# Supplementary Note: Stepwise Mutation of a Nanobody Facing Ribosome-Binding Factor A

The target is bacterial ribosome-binding factor A.

Target sequence: MNQRNHRLSELIYREIGSIILTEMRDPRFKDLTITGVKLNDDLSYAKVYFTIPDHTKIKETAKALNHAQGFFRSKIGERIDIKYIPQIKFYFDESQQNADKIEQIFREIHSEKLNS

Starting nanobody, numbered sequentially along the chain: EVQLQASGGGFVQPGGSLRLSCAASGYTSRIIAIGWFRQAPGKEREFVSAIVLSSGDTTYYADSVKGRFTISRDNSKNTVYLQMNSLRAEDTATYYCAPTNRVGNIRKASAYSYWGQGTQVTVSS

Predicted complex (target, then binder):
């Protein structure tokens, strides 16, 4: 884990959130949360993770966000002083769903052994 | 976990001024915006102002405070300020600051979390 990668991911996180909030009026983004940004080692590619409350809209929201990739890259180039703007792709953040499933399994095990 | 501490409240005469401060304690990388809300007894929290923490520092104001209040931040201290001028009796409330990482509805209290303690502003002749 290097400091340059971490710093750039934090800058991209903040600017992506700002761009959606201040410059986009798509109703599909109304309840969107950006949960993280992960860059590859050579800083050429950024995975941007998001969540929304209505899971029936995940596919269309991801499609809309990714369709706007060029707009995001253009705005990031205006806002962050970097020579090469990474490619950007949006993914639904499945970490909360996975954590809930794991927690449910632990609760089932504990309910057989302990009163809590 | 981020905690935002609001301070700077007090008693002031109508027409007077106060400057509120909102200081972050802890890690702040997951914050997209900081908002000021106020709550008078018996009322819901009401949006006052917000600042988007980006290279542009875009600002938003409730219509009732526009032209009288100014939100700003100190780049060196991770502190957000609310300068309140031309205060009126109806500005009397407890003022709260809170962070959000949601990209929609910046003006709604439901978009914010980690509410700290507020600071009391009382405007009375």
């Amino acid at each position: 884990m290097n400091q340059r990668n971490h710093r750039l991911s934090e800058l991209i996180y903040r600017e992506i959130g700002s761009i959606i909030l201040t410059e986009m009026r798509d109703p599909r983004f109304k309840d969107l949360t950006i949960t993280g940004v992960k860059l590859n080692d050579d800083l050429s590619y950024a995975k941007v993770y998001f969540t929304i409350p209505d899971h029936t809209k995940i596919k269309e929201t991801a499609k809309a966000l990714n369709h706007a990739q060029g707009f995001f890259r253009s705005k990031i180039g205006e806002r962050i002083d970097i020579k090469y703007i990474p490619q950007i792709k949006f993914y639904f953040d499945e970490s909360q769903q996975n954590a809930d499933k794991i927690e449910q399994i632990f609760r089932e095990i504990h309910s057989e052994k302990l009163n809590s | 976990e981020v905690q935002l501490q609001a301070s700077g409240g007090g008693f002031v005469q109508p027409g007077g001024s106060l400057r509120l401060s909102c200081a972050a304690s802890g890690y702040t990388s997951r914050i997209i915006a900081i908002g000021w809300f106020r709550q008078a007894p018996g009322k819901e929290r009401e949006f006052v102002s917000a600042i988007v923490l980006s290279s542009g520092d875009t600002t938003y104001y409730a219509d009732s405070v526009k032209g009288r209040f100014t939100i700003s931040r100190d780049n060196s201290k991770n502190t957000v300020y609310l300068q309140m001028n031309s205060l009126r009796a109806e500005d009397t409330a407890t003022y709260y600051c809170a962070p959000t990482n949601r990209v929609g509805n910046i003006r709604k209290a439901s978009a914010y979390s980690y509410w700290g303690q507020g600071t009391q502003v009382t405007v009375s002749s």

Structures and outcomes alike are a structure prediction model's view of the interface, not laboratory results.

## Round 1: R30→S/G104→S

Binder R30, in CDR1, lies against target Y13 and its side chain hydrogen-bonds to the backbone of target T35. G104, in CDR3, only skirts target L21, F29, K30 and L32. Both residues become serine, which is short, polar and uncharged.

The double mutant scores below the starting design, which stays the current lead. The model offers no placement firm enough to read new contacts from. A likely factor is the loss of arginine's reach, since serine is too short to replace it, but the pair leaves the two effects unseparated.

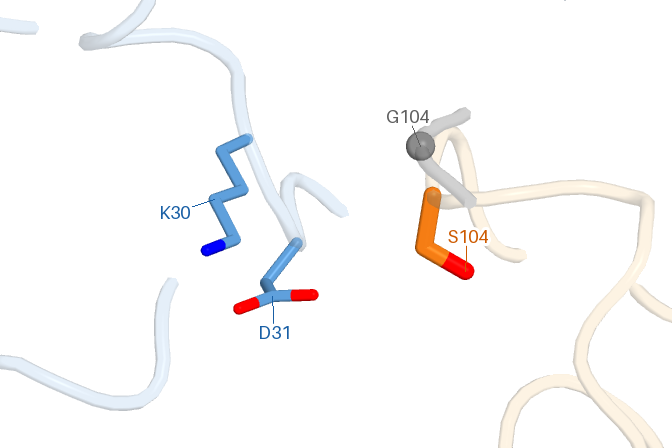
Close-up of G104→S, with the old side chain gray, the new one orange and target residues K30 and D31 blue. Only one of the repeated predictions is pictured each time, with dashes for its possible hydrogen bonds; the description keeps to bonds found in a majority of the models.

## Round 2: V103→F

V103 sits in the middle of CDR3. Its side chain rests on target G17, I20, L21 and L32, and its backbone pairs with that of L32. Phenylalanine keeps the greasy character but adds a bulky aromatic ring.

The mutation is expected to hurt, and V103 stays. No dependable pose emerges for F103. Because the surroundings are already hydrophobic, size is a likelier problem than polarity.

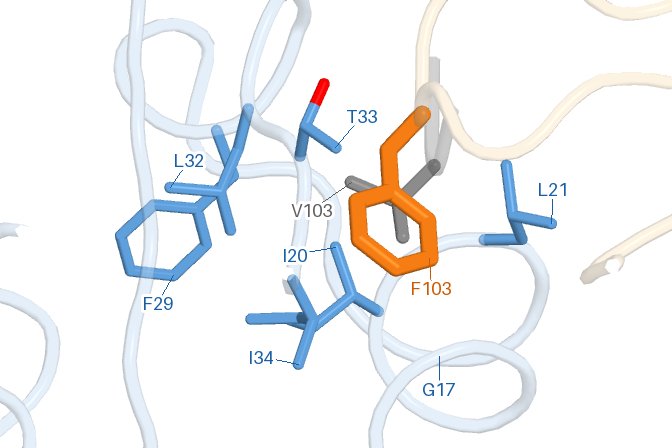
Close-up of V103→F beside target residues G17, I20, L21, F29, L32, T33 and I34.

## Round 3: S54→G

S54, in CDR2, hydrogen-bonds to target S18. Glycine removes the side chain, and that bond with it.

The result is a large predicted gain, and G54 enters the current lead. G54 itself merely grazes target R14 and E15. The new contacts come from its surroundings: S55 adds a hydrogen bond to E15 and rests on R79, while the side chain of N105 bonds to the backbone of target K30. Some contacts fade, including that of S29 with E10 and that of R30 with the T35 backbone. Perhaps the smaller residue lets its neighbors settle closer.

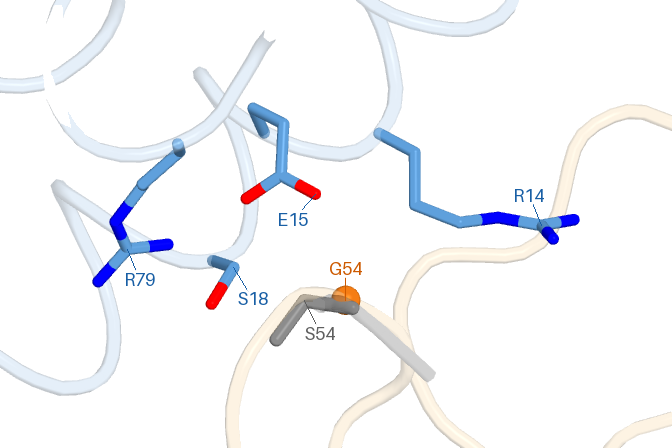
Close-up of S54→G beside target residues R14, E15, S18 and R79.

## Round 4: V103→M/N105→D

In the current lead, V103 touches target G17, I20 and L32 and keeps its backbone pairing with L32. N105, further along CDR3, hydrogen-bonds to D31 and to the backbone of K30. The first mutation lengthens a hydrophobic side chain; the second swaps a neutral amide for a negative charge.

Predicted binding is stronger, and both mutations are carried forward. M103 keeps V103's contacts and adds L21, as its longer, flexible side chain might allow. D105 holds no lasting target contact, and R102 loses its salt bridge with D31. Elsewhere, N101 gains a hydrogen bond to Y13, and the backbone of G104 pairs with that of K30. The gain belongs to the pair.

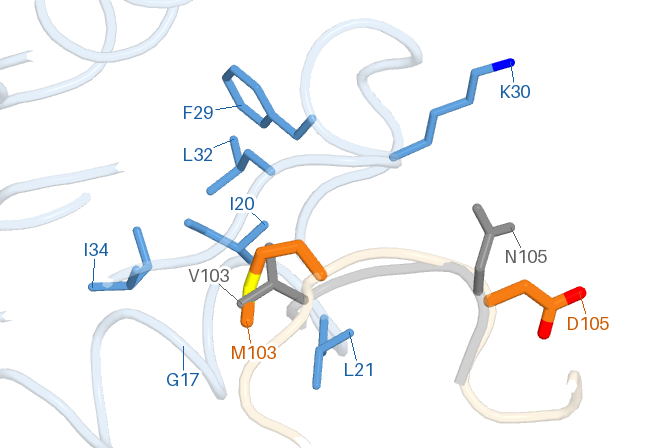
Close-up of V103→M/N105→D beside target residues G17, I20, L21, F29, K30, L32 and I34.

## Round 5: G54→S/M103→V

This round returns two positions to their starting residues while D105 remains. G54 makes only marginal contact with target R14 and E15; M103 covers G17, I20, L21 and L32.

The model puts this variant far below the current lead, so G54 and M103 stay. S54 regains its hydrogen bond to S18, yet V103 no longer reaches L21, and N101 loses its bond to Y13. The recovered polar contact evidently does not make up the difference, though the two reversions cannot be weighed separately.

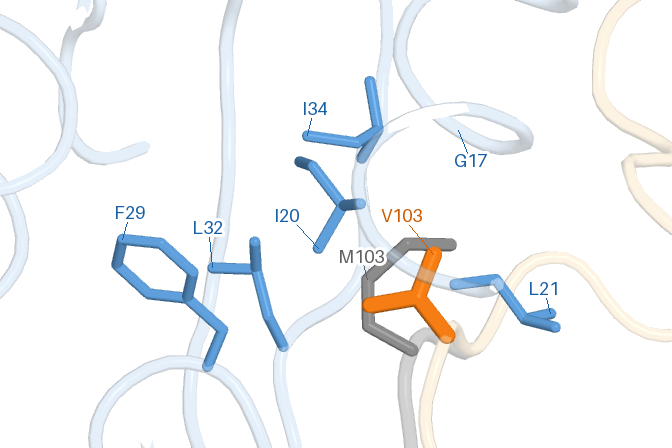
Close-up of M103→V beside target residues G17, I20, L21, F29, L32 and I34.

## Round 6: I32→Y/G54→R

I32, in CDR1, nestles against target Y13 and G17. Tyrosine there is larger and carries a hydroxyl group. At position 54, arginine puts a long, positively charged side chain where glycine had none.

A large predicted loss follows, and neither mutation is kept. Neither new side chain gets a trustworthy placement. Both are much bulkier than what they replace, so crowding is a plausible cause.

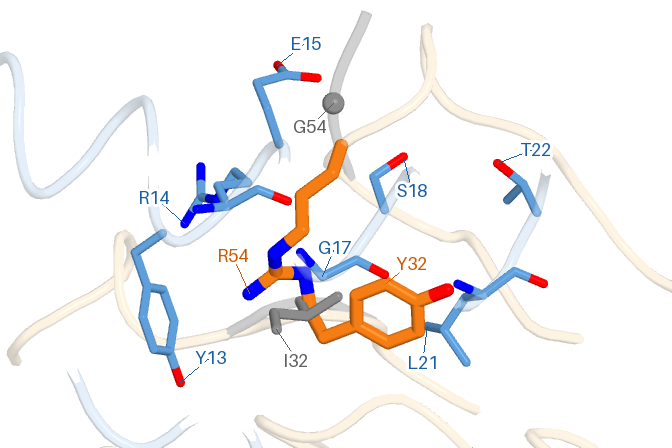
Close-up of I32→Y/G54→R, laid onto the earlier design's pose, beside target residues Y13, R14, E15, G17, S18, L21 and T22.

## Round 7: I31→Q/G104→R

I31, in CDR1, meets the target through a backbone hydrogen bond to R14. G104 pairs backbone to backbone with target K30. Glutamine makes position 31 polar, and arginine gives position 104 a long, charged side chain.

By the model, this variant is much less likely to bind, and the current lead is unchanged. No contacts can be read with confidence. Arginine's positive charge near target K30 would be unfavorable, which may contribute.

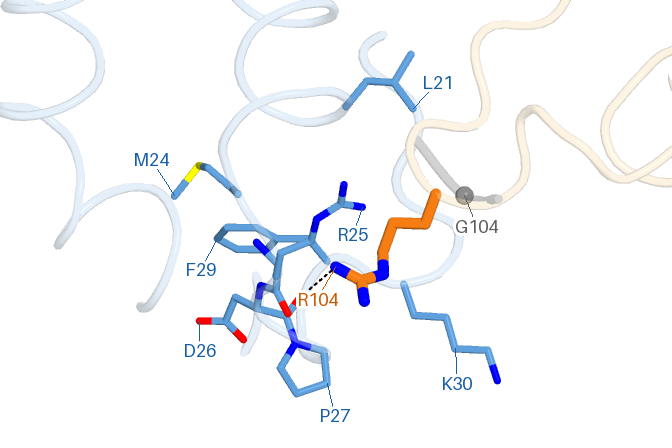
Close-up of G104→R beside target residues L21, M24, R25, D26, P27, F29 and K30.

## Round 8: S29→H/R102→P

S29, in CDR1, lies against target E10. R102, in CDR3, passes near L21, D31, L32 and T33 without a firm hold. Histidine is larger than serine; proline removes arginine's charge and stiffens the chain.

The pair is expected to hurt badly and is dropped. H29 now makes a backbone hydrogen bond to R14, and P102 rests on D31, but N101 loses its bond to Y13. Proline's rigidity may disturb the CDR3 loop, although the contacts alone do not settle the matter.

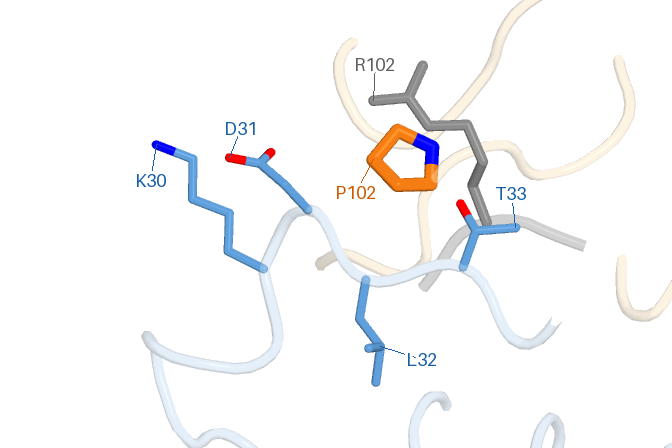
Close-up of R102→P beside target residues K30, D31, L32 and T33.

## Round 9: S55→V/M103→V

S55, in CDR2, has a backbone hydrogen bond to target E15, while its side chain bonds to the backbone of R79 and rests against that residue. M103 keeps its hydrophobic contacts. Valine replaces both.

The variant scores below the current lead, which remains in place. V55 retains only the bond to E15, since its side chain cannot hydrogen-bond. V103 still touches everything M103 did, but N101 loses Y13 and T28 loses its backbone bond to R14. The share of each mutation is unresolved.

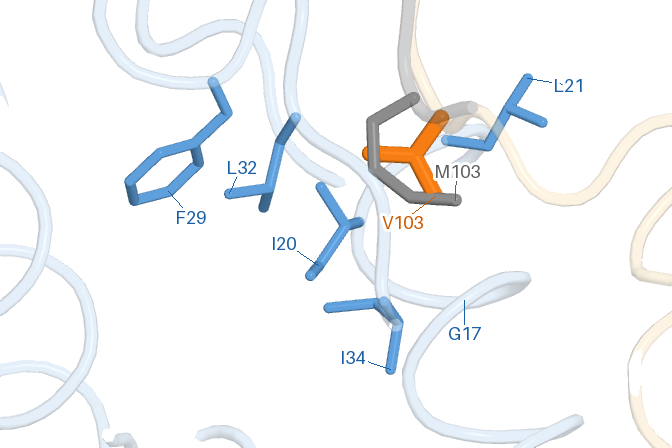
Close-up of M103→V beside target residues G17, I20, L21, F29, L32 and I34.

## Round 10: I32→L/M103→V

I32 is again in play, this time exchanged for leucine, a hydrophobic residue of equal size but different branching. M103 again becomes valine.

Predicted binding is far weaker, so I32 and M103 remain. L32 moves off target Y13 and onto L21 while keeping G17. V103 preserves M103's listed contacts, but the T28 and N101 hydrogen bonds vanish. Shape, rather than greasiness, may matter at position 32.

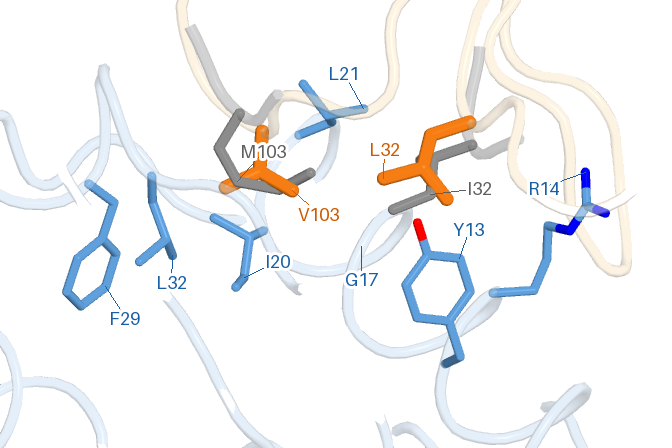
Close-up of M103→V/I32→L beside target residues Y13, R14, G17, I20, L21, F29 and L32.

## Round 11: T58→V/G104→L

T58, at the far side of CDR2, sits against target T22. Valine matches its size but lacks the hydroxyl. At G104, leucine adds a hydrophobic side chain beside target K30.

This is a large predicted loss, and nothing is carried forward. The pose is too uncertain to yield contacts. Leucine's added bulk is the more drastic change, but the pair does not isolate it.

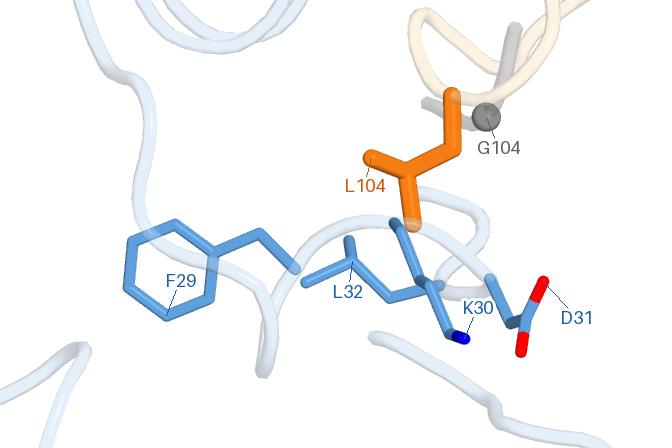
Close-up of G104→L, laid onto the earlier design's pose, beside target residues F29, K30, D31 and L32.

## Round 12: V52→L/M103→F

V52, in CDR2, covers target S18, L21 and T22. Leucine lengthens it slightly, while phenylalanine replaces the flexible M103 with a rigid ring.

The model places the variant far below the current lead, which stands. Neither new residue has a reliable position. Both mutations preserve hydrophobicity, so fit is again the likelier difficulty.

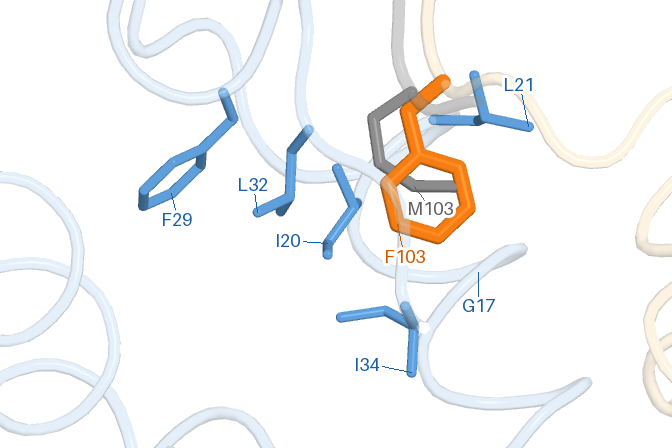
Close-up of M103→F beside target residues G17, I20, L21, F29, L32 and I34.

## Round 13: S29→A/V52→A

Alanine now trims two positions: S29, which leans on target E10, and V52, which covers S18, L21 and T22.

The outcome is much weaker predicted binding, and both original residues stay. A29 still leans on E10, whereas A52 keeps only a faint touch on L21 and T22. The lost hydrophobic surface at position 52 is a reasonable suspect.

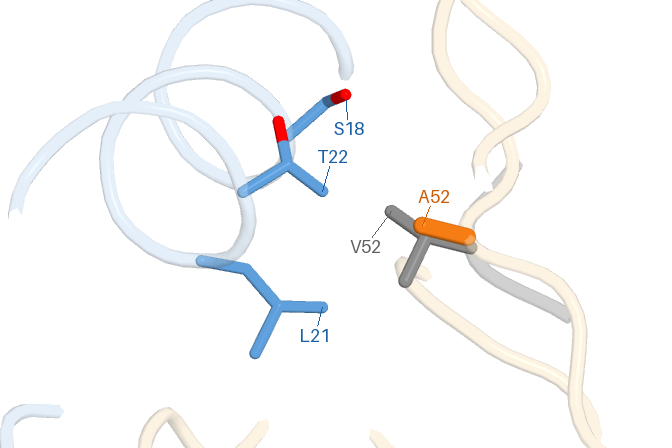
Close-up of V52→A beside target residues S18, L21 and T22.

## Round 14: T58→F/G104→S

T58, still resting on target T22, becomes a large aromatic residue. G104, still paired with the K30 backbone, gains serine's small side chain.

The pair is expected to hurt severely and is set aside. No secure pose is available. Phenylalanine may be too large for the space beside T22, but the serine could also contribute.

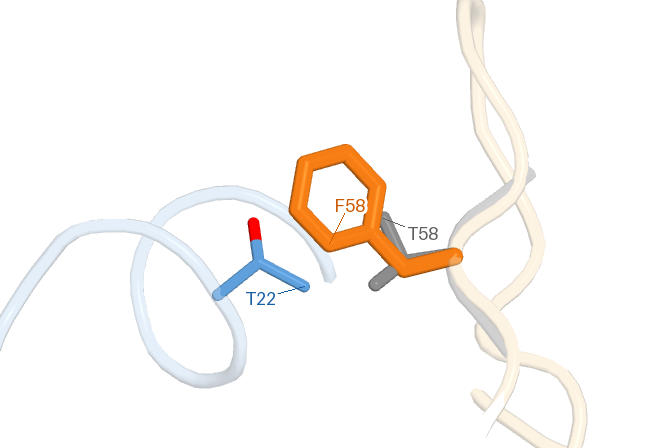
Close-up of T58→F, laid onto the earlier design's pose, beside target residue T22.

## Round 15: L53→G/S55→I

L53, in CDR2, lies along target R14. Glycine strips that side chain away. S55, with its bonds to E15 and the R79 backbone, becomes a bulky hydrophobic isoleucine.

The variant falls far below the current lead and is not adopted. G53 has only slight contact with R14 and S18. I55 keeps the E15 backbone bond and touches R79 and I80, but backbone bonds from I31 to R14 and from G104 to K30 disappear. Losing leucine's surface may outweigh what isoleucine adds.

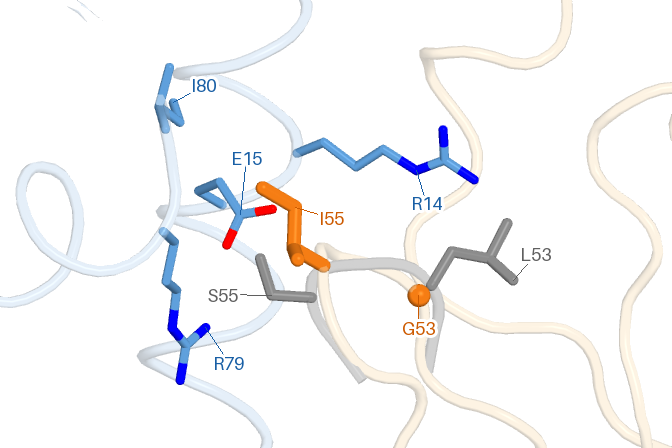
Close-up of S55→I/L53→G beside target residues R14, E15, R79 and I80.

## Round 16: G54→I/G104→F

Both glycines receive hydrophobic side chains: isoleucine at 54, near target R14 and E15, and phenylalanine at 104, beside K30.

A large predicted loss results, and both glycines stay. The model settles on no clear contacts for either replacement. Added bulk at two tight positions is a plausible explanation.

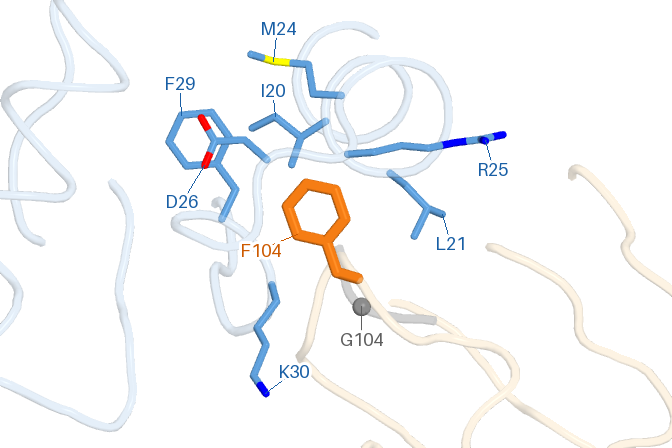
Close-up of G104→F beside target residues I20, L21, M24, R25, D26, F29 and K30.

## Round 17: Y27→N/R30→K

Y27, in CDR1, hydrogen-bonds to target E10. R30 touches Y13 and makes a backbone hydrogen bond to it. Asparagine is smaller and not aromatic; lysine preserves the positive charge at position 30.

By the model, this variant is more likely to bind, and both mutations join the current lead. N27 has no stable target contact, so the E10 bond is lost. Binder K30 keeps R30's contacts with Y13 and adds a side-chain hydrogen bond to the T35 backbone. That bond may help, but the gain cannot be assigned to either mutation alone.

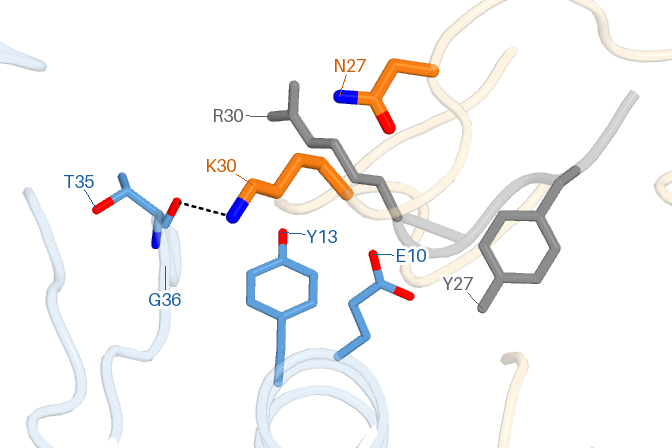
Close-up of R30→K/Y27→N beside target residues E10, Y13, T35 and G36.

## Round 18: K30→R/S55→V

Binder K30 touches target Y13 and bonds to the T35 backbone; arginine restores the starting residue. S55 has its backbone bond to E15 and rests on R79, now without a side-chain hydrogen bond. Valine replaces it.

Predicted binding is essentially unchanged, so the current lead keeps K30 and S55. R30 reproduces all of K30's contacts, and V55 keeps those of S55 while also touching the E15 side chain. Similar contacts fit a similar outcome.

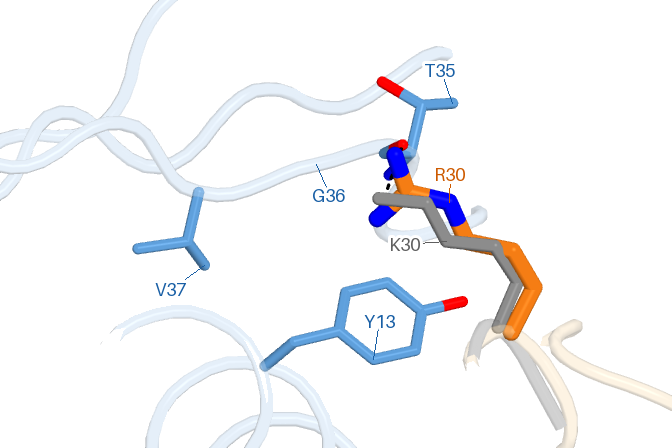
Close-up of K30→R beside target residues Y13, T35, G36 and V37.

## Final design

The overall best is the lead from round 17, carrying Y27→N, R30→K, S54→G, V103→M and N105→D. Its predicted gain over the start is large, and the model is confident of its interface.

Final sequence: EVQLQASGGGFVQPGGSLRLSCAASGNTSKIIAIGWFRQAPGKEREFVSAIVLGSGDTTYYADSVKGRFTISRDNSKNTVYLQMNSLRAEDTATYYCAPTNRMGDIRKASAYSYWGQGTQVTVSS

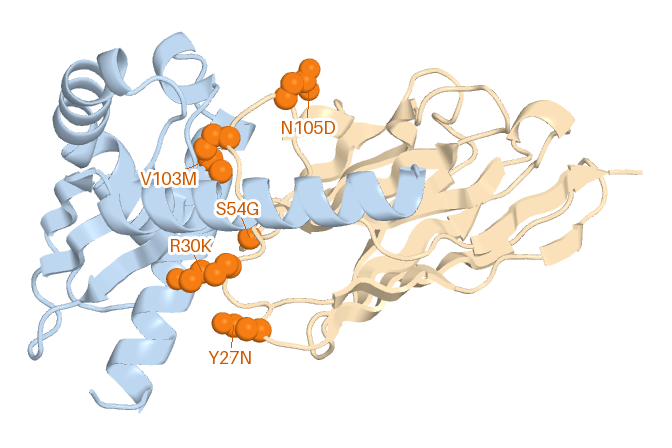
The whole final complex, with the target pale blue, the binder pale orange and the side chains that differ from the start as orange spheres.

## What this target wants from a binder

The predictions favor a hydrophobic core in which position 103 meets target G17, I20, L21 and L32. Methionine belongs to the best design, though it arrived with D105; phenylalanine scores below valine on its own. Around this core, the predictions favor keeping I32, V52, L53 and T58, with the caution that every replacement there was tested in a pair.

Small size matters in two places. At 54, glycine beats serine in a direct comparison, and the larger residues appear only in losing pairs. At 104, every side chain tried accompanies a predicted loss, always with a partner mutation, so glycine is the cautious choice beside target K30.

Position 30 suits a long, positive side chain that reaches the T35 backbone, with lysine and arginine looking interchangeable. Position 55 tolerates serine and, in one pairing, valine. Not every polar contact is worth defending: the side-chain bonds of S54 and Y27 both disappear on the way to the best design. What the predictions advise against is bulk at 54 and 104, a rigid ring at 103, and trimming the hydrophobic side chains of CDR2.